The target is a DUF3168 domain-containing protein from Hyphomicrobiales.

Target sequence: MGSPNLALQAALISTIRGINTAAGTRVYSYIPDNAAYPYVQVWPGFETPIDEECWDRTESTMQIDVWADQLNYIKTKDVAAAIRNALHEQNLTIAGHTVDRIRVESIVYTDDPPLYRARMSISIETQPS

Starting binder sequence: SPDEEPQLTEAEYEERQAIHNAMVRAFFAEKGGKKTAAHKEELWDILNPFYIEFVKKKEAEKQ

Predicted starting complex, target first:
């Protein structure tokens, strides 16, 4: 059974694009050179086993970054909140795996003028289906 | 448009995932198996640059 990661990353990008946030469809794994603000980056993340001796149930730790320029700081908060509402403790369908639980563990706001970021940490528990 | 971002094939993705998994295993072994929030943040700082360079390399090979 393959890793859930490909399916998770694809599903997160597709889900976030479908929310219709202020970032619109500007949701990427690899950011294009001239991406307009605000945009969302869904990093690949990583997996750890839930049971140390068995990879049947895994926890995926996924990082989602919301980027905005200086005049859109509130937009990072609005976009992050919309993503949280769409994901936290909600259902997510992915190919080849059952999603047991998805949680937004944290949102950290960082000001590094002229850019502003909301960094979201997402925990997703899966098992093969 | 958003659909113009580089995409890895399934084979390339499997290759990246295998390297990522090895890096994750080594990282947490060095930390004594501890998976704290601070350790996870540190791991992202290692994995994210690797992902960017991996995609750049694969895109360059297709040119």
């Amino acid at each position: 059974m393959g890793s859930p990661n490909l399916a998770l990353q694809a599903a997160l990008i597709s889900t976030i694009r479908g929310i219709n946030t202020a970032a619109g469809t500007r949701v990427y794994s690899y950011i294009p050179d001239n991406a307009a603000y605000p945009y969302v980056q869904v990093w690949p993340g990583f997996e750890t086993p839930i049971d140390e001796e068995c990879w049947d149930r895994t926890e995926s730790t996924m990082q989602i970054d919301v980027w905005a320029d200086q005049l859109n700081y509130i937009k990072t908060k609005d976009v992050a909140a919309a993503i949280r509402n769409a994901l936290h403790e909600q259902n997510l369908t992915i190919a080849g795996h059952t999603v047991d639980r998805i949680r937004v563990e944290s949102i950290v706001y960082t000001d590094d003028p002229p850019l502003y970021r909301a960094r979201m940490s997402i925990s997703i528990e899966t098992q093969p289906s | 448009s958003p659909d113009e971002e580089p995409q890895l094939t399934e084979a390339e993705y499997e290759e990246r995932q295998a390297i990522h998994n090895a890096m994750v295993r080594a990282f947490f072994a060095e930390k004594g198996g501890k998976k704290t929030a601070a350790h996870k943040e540190e791991l992202w700082d290692i994995l994210n640059p690797f992902y960017i360079e991996f995609v750049k390399k694969k895109e360059a090979e297709k040119q």

Every structure here was predicted, and every binding outcome was inferred from those models rather than measured.

## Design 1

Glu5Pro + Glu10Lys was predicted to impair binding severely relative to the starting binder, which remained the current lead. Binder Glu5, in the N-terminal loop, had formed a salt bridge with target Arg17, packed against Tyr28 and hydrogen-bonded to the Ser29 backbone. Binder Glu10, in helix 1, had no stable contact. Losing the Glu5 carboxylate is a plausible cause, but the variant could not be placed reliably, and neither mutation was tested alone.

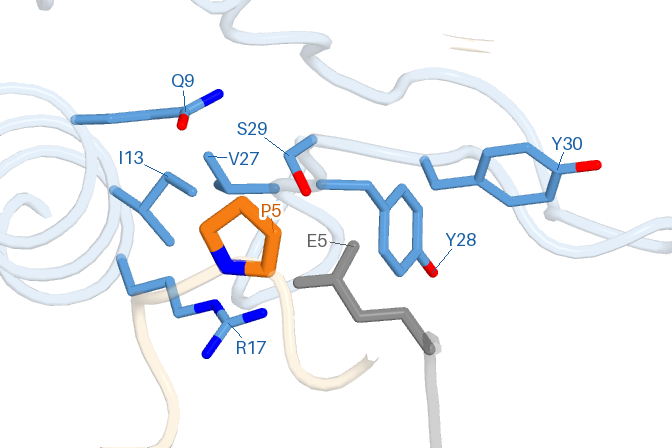
Glu5Pro, laid onto the starting pose near target Arg17, Tyr28 and Ser29, with the old side chain gray, the new one orange and target residues blue. Here and below, any dashes link polar atoms that lie close in one sampled model; a bond that most other predictions lack is treated as absent in the text.

## Design 2

The predicted effect of Val24Phe + Val55Leu was strongly negative. Binder Val24 in helix 1 had rested on target Phe46, and Val55 in helix 2 on target Tyr30. Either larger replacement may have crowded its aromatic partner, though no dependable pose emerged to show this.

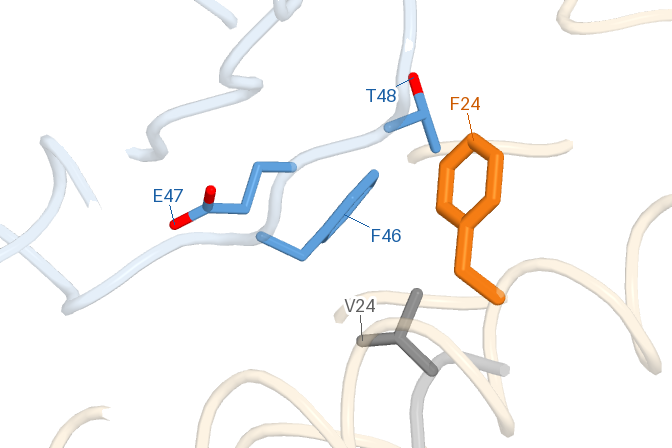
Val24Phe beside target Phe46, Glu47 and Thr48.

## Design 3

Trp44Met greatly improved predicted binding, and this design became the current lead. In helix 2, the tryptophan had contacted target Phe46, Thr61, Gln63 and Ser121, whereas methionine lay against Gly45, Phe46, Met62 and Gln63. Salt bridges appeared from binder Lys35 to target Glu52 and from binder Asp45 to target Arg119, which also hydrogen-bonded to the binder's Glu41 backbone. Replacing the bulky, rigid indole probably let the helix settle better against the target's strands.

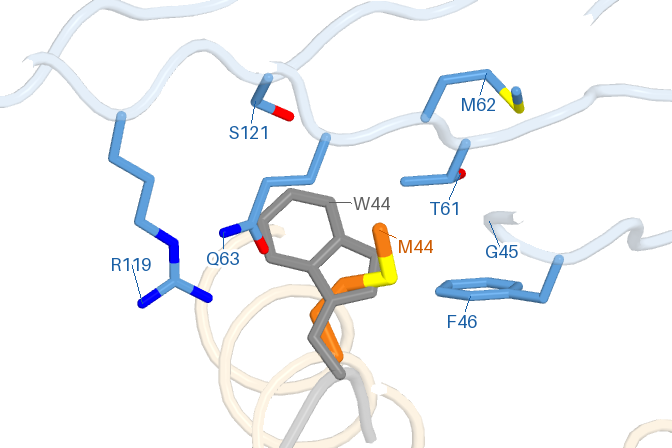
Trp44Met among target Gly45, Phe46, Thr61, Met62 and Gln63.

## Design 4

With Lys40Gln, predicted binding was sharply reduced. The helix 2 lysine had lain along target Phe46 and Thr61 and formed a salt bridge with Glu59. Shorter, neutral glutamine cannot form that ion pair, a likely explanation, although the variant's placement was uncertain.

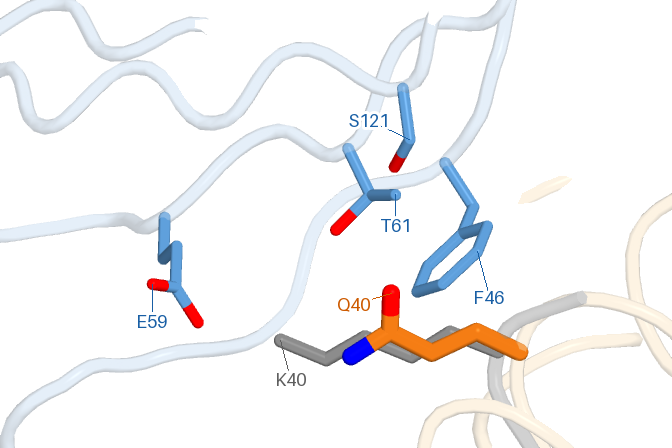
Lys40Gln near target Phe46, Glu59 and Thr61.

## Design 5

Pro2Asp + Lys56Tyr had a large negative predicted effect. Binder Pro2 in the loop had only grazed target Asn34, as had Lys56 in helix 2 with target Tyr30. Neither replacement made a persistent contact, and such marginal changes do not explain the result.

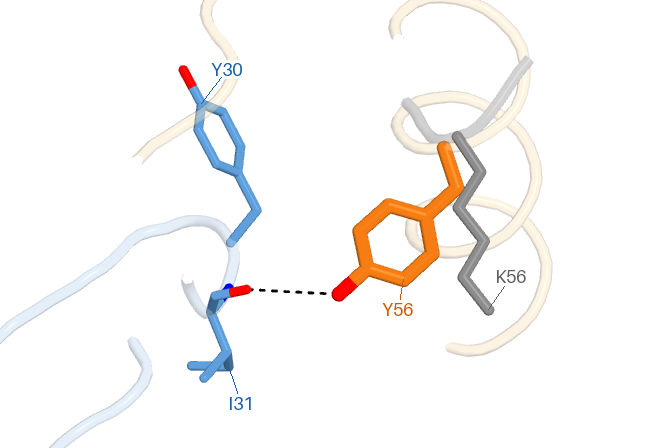
Lys56Tyr near target Tyr30 and Ile31.

## Design 6

Gln17His was predicted to improve binding and joined Trp44Met in the current lead. From helix 1, glutamine had scarcely reached target Ser3 and Asn5. Histidine hydrogen-bonded to target Ser3 and Glu47 and packed against Asn5. Its ring can both donate and accept hydrogen bonds, which may suit this polar patch. Nearby, binder His20 traded a hydrogen bond to the target's Gly45 backbone for contact with Pro44.

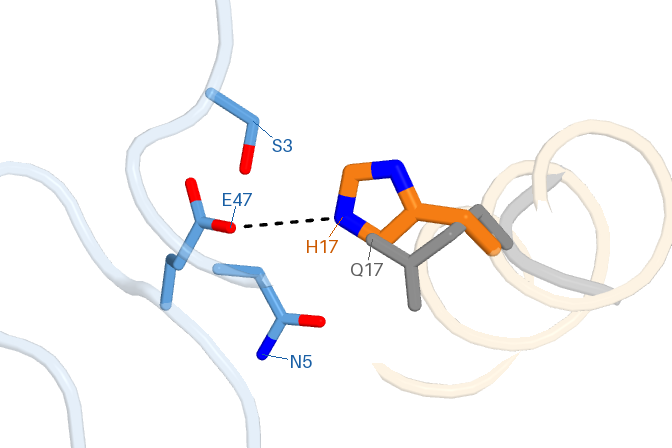
Gln17His with target Ser3, Asn5 and Glu47.

## Design 7

Tyr13Lys reduced predicted binding and was set aside. The helix 1 tyrosine had hydrogen-bonded to target Asn5 and the Leu6 backbone while leaning on Leu6. Lysine kept only the packing, suggesting that the hydrogen bonds had been useful in this setting.

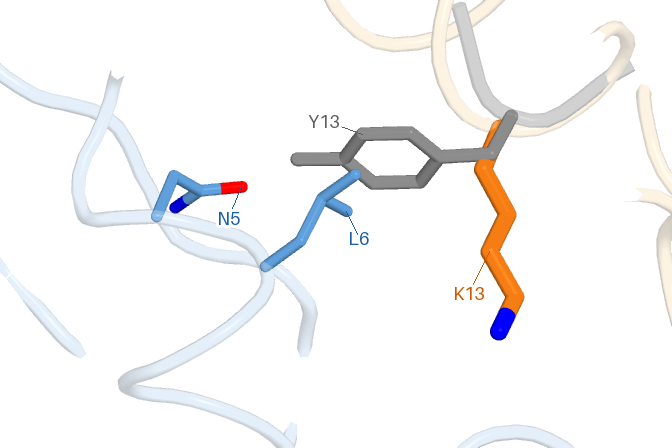
Tyr13Lys beside target Asn5 and Leu6.

## Design 8

For Tyr51His, the predicted effect was strongly negative. Binder Tyr51 in helix 2 had spanned target Ser29, Tyr30, Trp43 and Pro44, with a hydrogen bond to Ser29. Histidine reached only Pro44, and binder Tyr13 also lost its hydrogen bonds. The smaller ring apparently could not bridge these target loops.

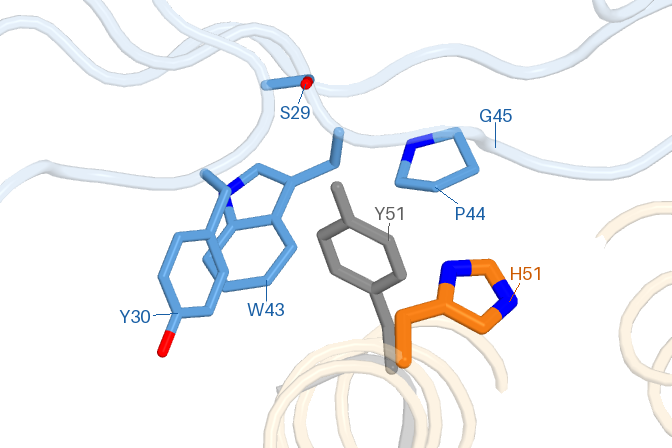
Tyr51His among target Ser29, Tyr30, Trp43 and Pro44.

## Design 9

Leu47Phe was predicted to impair binding. The helix 2 leucine had sat against target Phe46, and phenylalanine kept that contact while adding Gly45. The contacts offer no clear explanation, though a rigid ring may fit this space less comfortably.

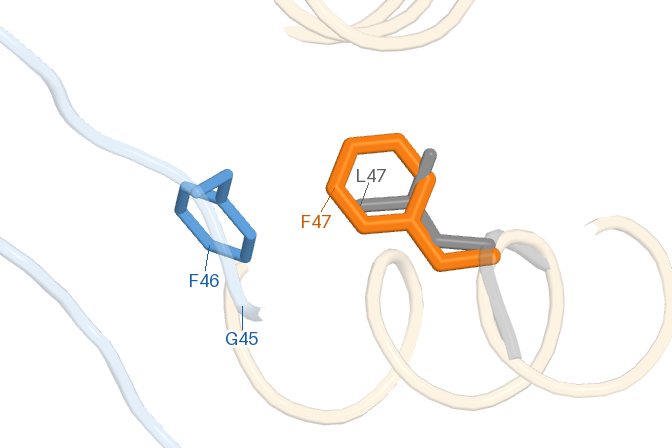
Leu47Phe next to target Gly45 and Phe46.

## Design 10

Predicted binding was reduced by Phe28Met. The helix 1 phenylalanine had packed against target Phe46 and Thr48, which methionine merely brushed. Binder Lys35 gained a hydrogen bond to target Thr48 and a salt bridge with Glu59, but these seemingly could not replace the broad aromatic face.

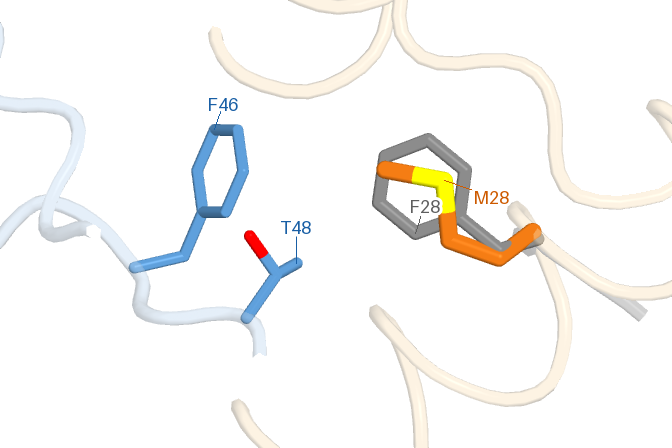
Phe28Met beside target Phe46 and Thr48.

## Design 11

Tyr51Lys was predicted to impair binding greatly. Lysine retained contact with target Pro44 and hydrogen-bonded to the Gly45 backbone, but gave up Ser29, Tyr30 and Trp43. The binder shifted, and its Tyr13 again lost its hydrogen bonds. A flexible, charged chain appeared to be a poor substitute for a ring in this partly aromatic site.

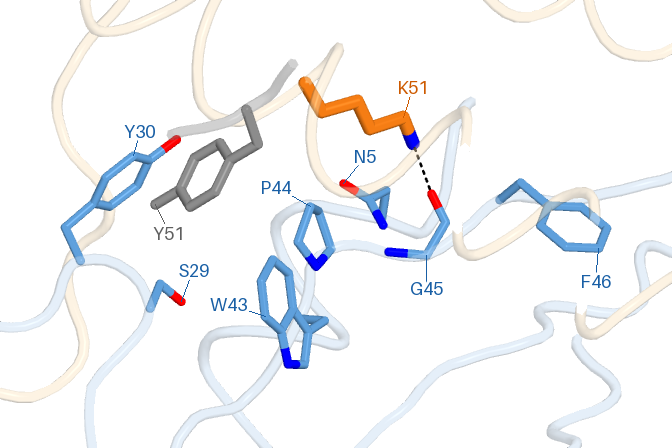
Tyr51Lys near target Ser29, Tyr30, Trp43, Pro44 and Gly45.

## Design 12

Asn48His sharply reduced predicted binding. In helix 2, asparagine had rested on target Trp43 and hydrogen-bonded to Gln63. Histidine touched both but made no such bond, and the hydrogen bonds from binder His17 to target Glu47 and from the binder's Glu41 backbone to target Arg119 disappeared. The site probably depends on the size and geometry of the small amide.

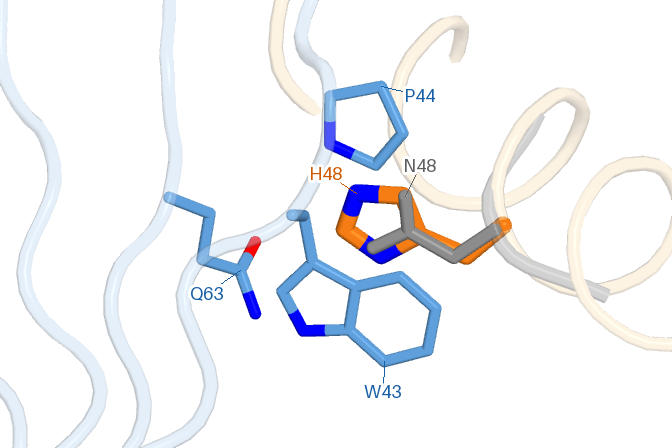
Asn48His with target Trp43, Pro44 and Gln63.

## Design 13

Met44Leu left predicted binding essentially unchanged, so the current lead kept methionine. Leucine preserved packing with target Phe46 and Gln63 but lost Gly45, Thr61 and Met62, while binder Glu41 gained a hydrogen bond to target Ser121. The benefit in design 3 may therefore have come more from removing tryptophan's bulk than from methionine's particular contacts.

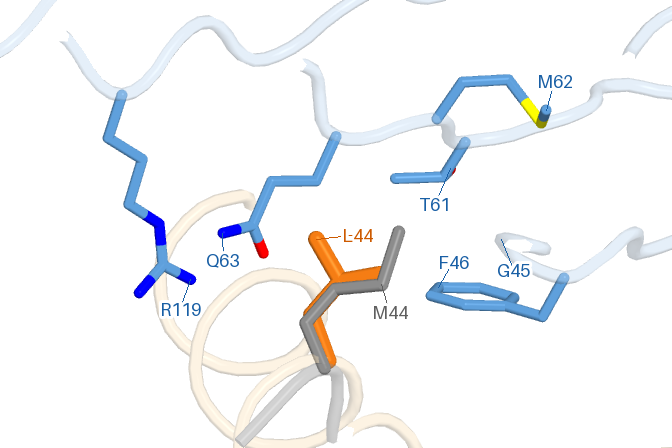
Met44Leu among target Gly45, Phe46, Thr61, Met62 and Gln63.

## Design 14

The predicted effect of Asn48Phe was large and negative. No reliable pose was obtained, but phenylalanine cannot reproduce asparagine's hydrogen bond to target Gln63. As with histidine, a ring beside target Trp43 seemed insufficient compensation.

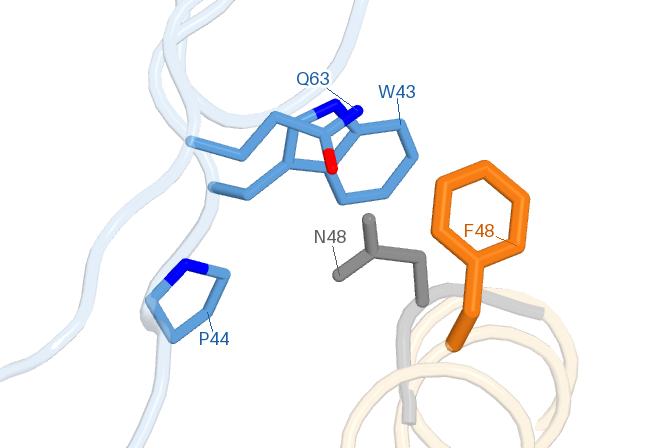
Asn48Phe near target Trp43, Pro44 and Gln63.

## Design 15

Tyr13Lys + Val24Ala improved predicted binding, and both mutations entered the current lead. Binder Lys13 again kept only the packing on target Leu6, while Ala24, like valine, touched target Phe46. The binder's loop changed partners: Glu4 settled against target Ala10 and Ile13, and Glu5 hydrogen-bonded to target Gln9, giving up its Tyr28 contact and its hydrogen bonds to Ser29.

Because Tyr13Lys alone had been unfavorable on the same lead, the comparison with design 7 credits Val24Ala, at least alongside Lys13. A smaller side chain may have let helix 1 sit more comfortably over target Phe46.

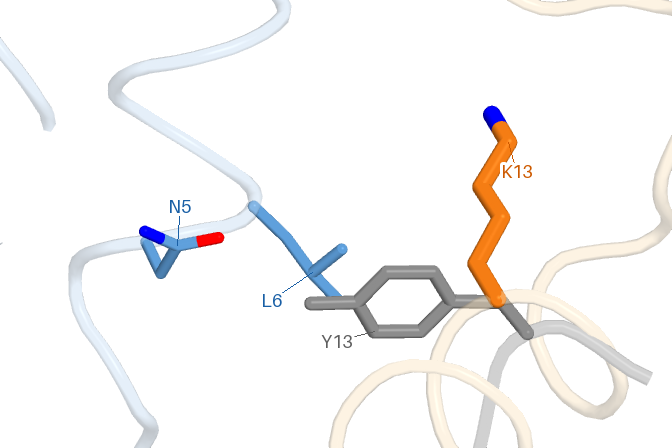
Tyr13Lys, from the paired mutation, beside target Asn5 and Leu6.

## Design 16

Tyr51Asn had a negative predicted effect. In the current lead, tyrosine contacted target Ser29, Tyr30, Trp43 and Pro44 and hydrogen-bonded to the Tyr30 backbone. Asparagine retained only Pro44. Like histidine and lysine, it failed to span the loops, which probably explains the loss.

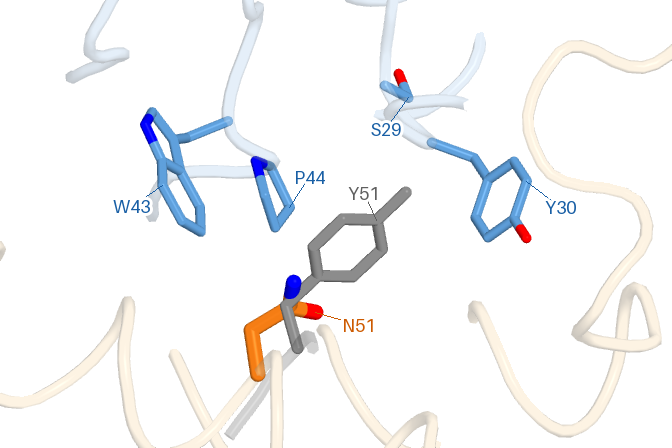
Tyr51Asn among target Ser29, Tyr30, Trp43 and Pro44.

## Design 17

With Glu4Gln + Asn21Tyr, predicted binding was about the same, and neither mutation was kept. Binder Gln4 preserved the loop's packing on target Ala10 and Ile13 and added a hydrogen bond to Arg17. In helix 1, Tyr21 lay against target Glu47, whose backbone had been hydrogen-bonded by asparagine. The mutations may have offset each other, or each may have mattered little.

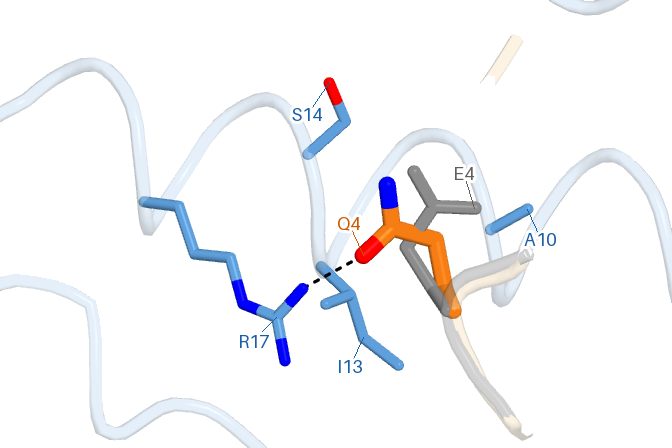
Glu4Gln near target Ala10, Ile13, Ser14 and Arg17.

## Design 18

Phe28Tyr + Leu43Lys was predicted to impair binding severely. Binder Tyr28 still contacted target Phe46 and Thr48, and Lys43 in helix 2 still touched target Phe46. However, the pose moved, and hydrogen bonds to target Gln9, Gln63 and Arg119 were lost. A hydroxyl or a charge may be costly in this nonpolar cluster, but the two effects could not be separated.

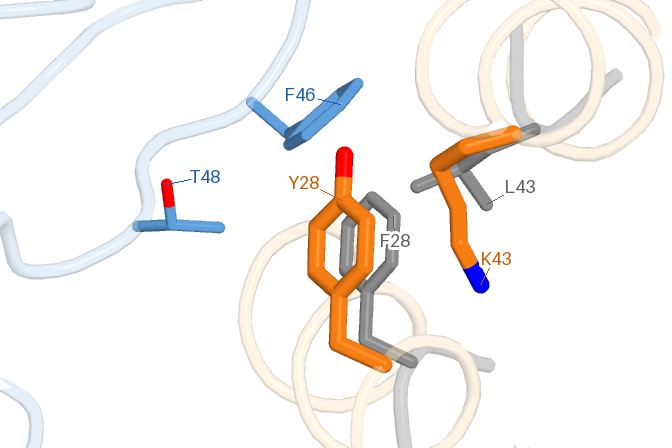
Phe28Tyr + Leu43Lys beside target Phe46 and Thr48.

## What the predictions favor

The best design overall was design 15, carrying Tyr13Lys + Gln17His + Val24Ala + Trp44Met. Its interface was modelled confidently, and predicted binding was greatly improved over the start.

Final binder sequence: SPDEEPQLTEAEKEERHAIHNAMARAFFAEKGGKKTAAHKEELMDILNPFYIEFVKKKEAEKQ

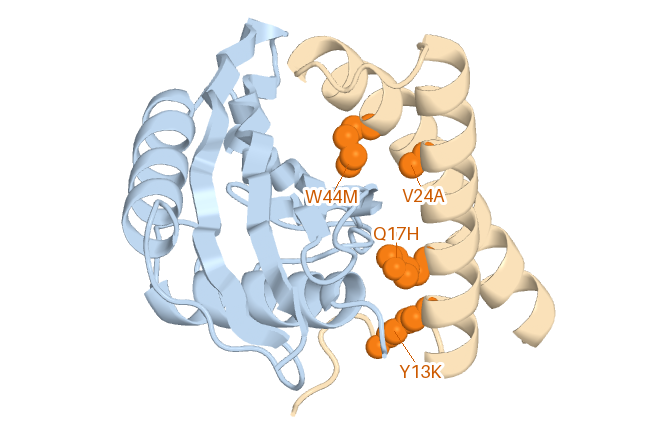
The final complex, with the target pale blue, the binder pale orange and side chains that differ from the start as orange spheres.

The predictions favor a closely fitted nonpolar cluster around target Phe46. On the binder, this means a small alanine at 24, phenylalanine at 28, methionine or leucine at 44, and leucine at 47 and probably 43. Around that cluster, they favor binder Tyr51 spanning target Ser29, Tyr30, Trp43 and Pro44, and well-matched polar side chains: Asn48 for target Gln63, Lys40 for target Glu59, and His17 for target Ser3 and Glu47. Binder Lys13 was carried along without evidence of a benefit of its own.

The predictions argue against aromatic bulk at binder positions 44, 47 and 48, removing the charge at 40, or replacing Tyr51. On the weaker evidence of paired mutations, they also discourage a large residue at 24, proline at 5, and added polarity in the cluster covering target Phe46.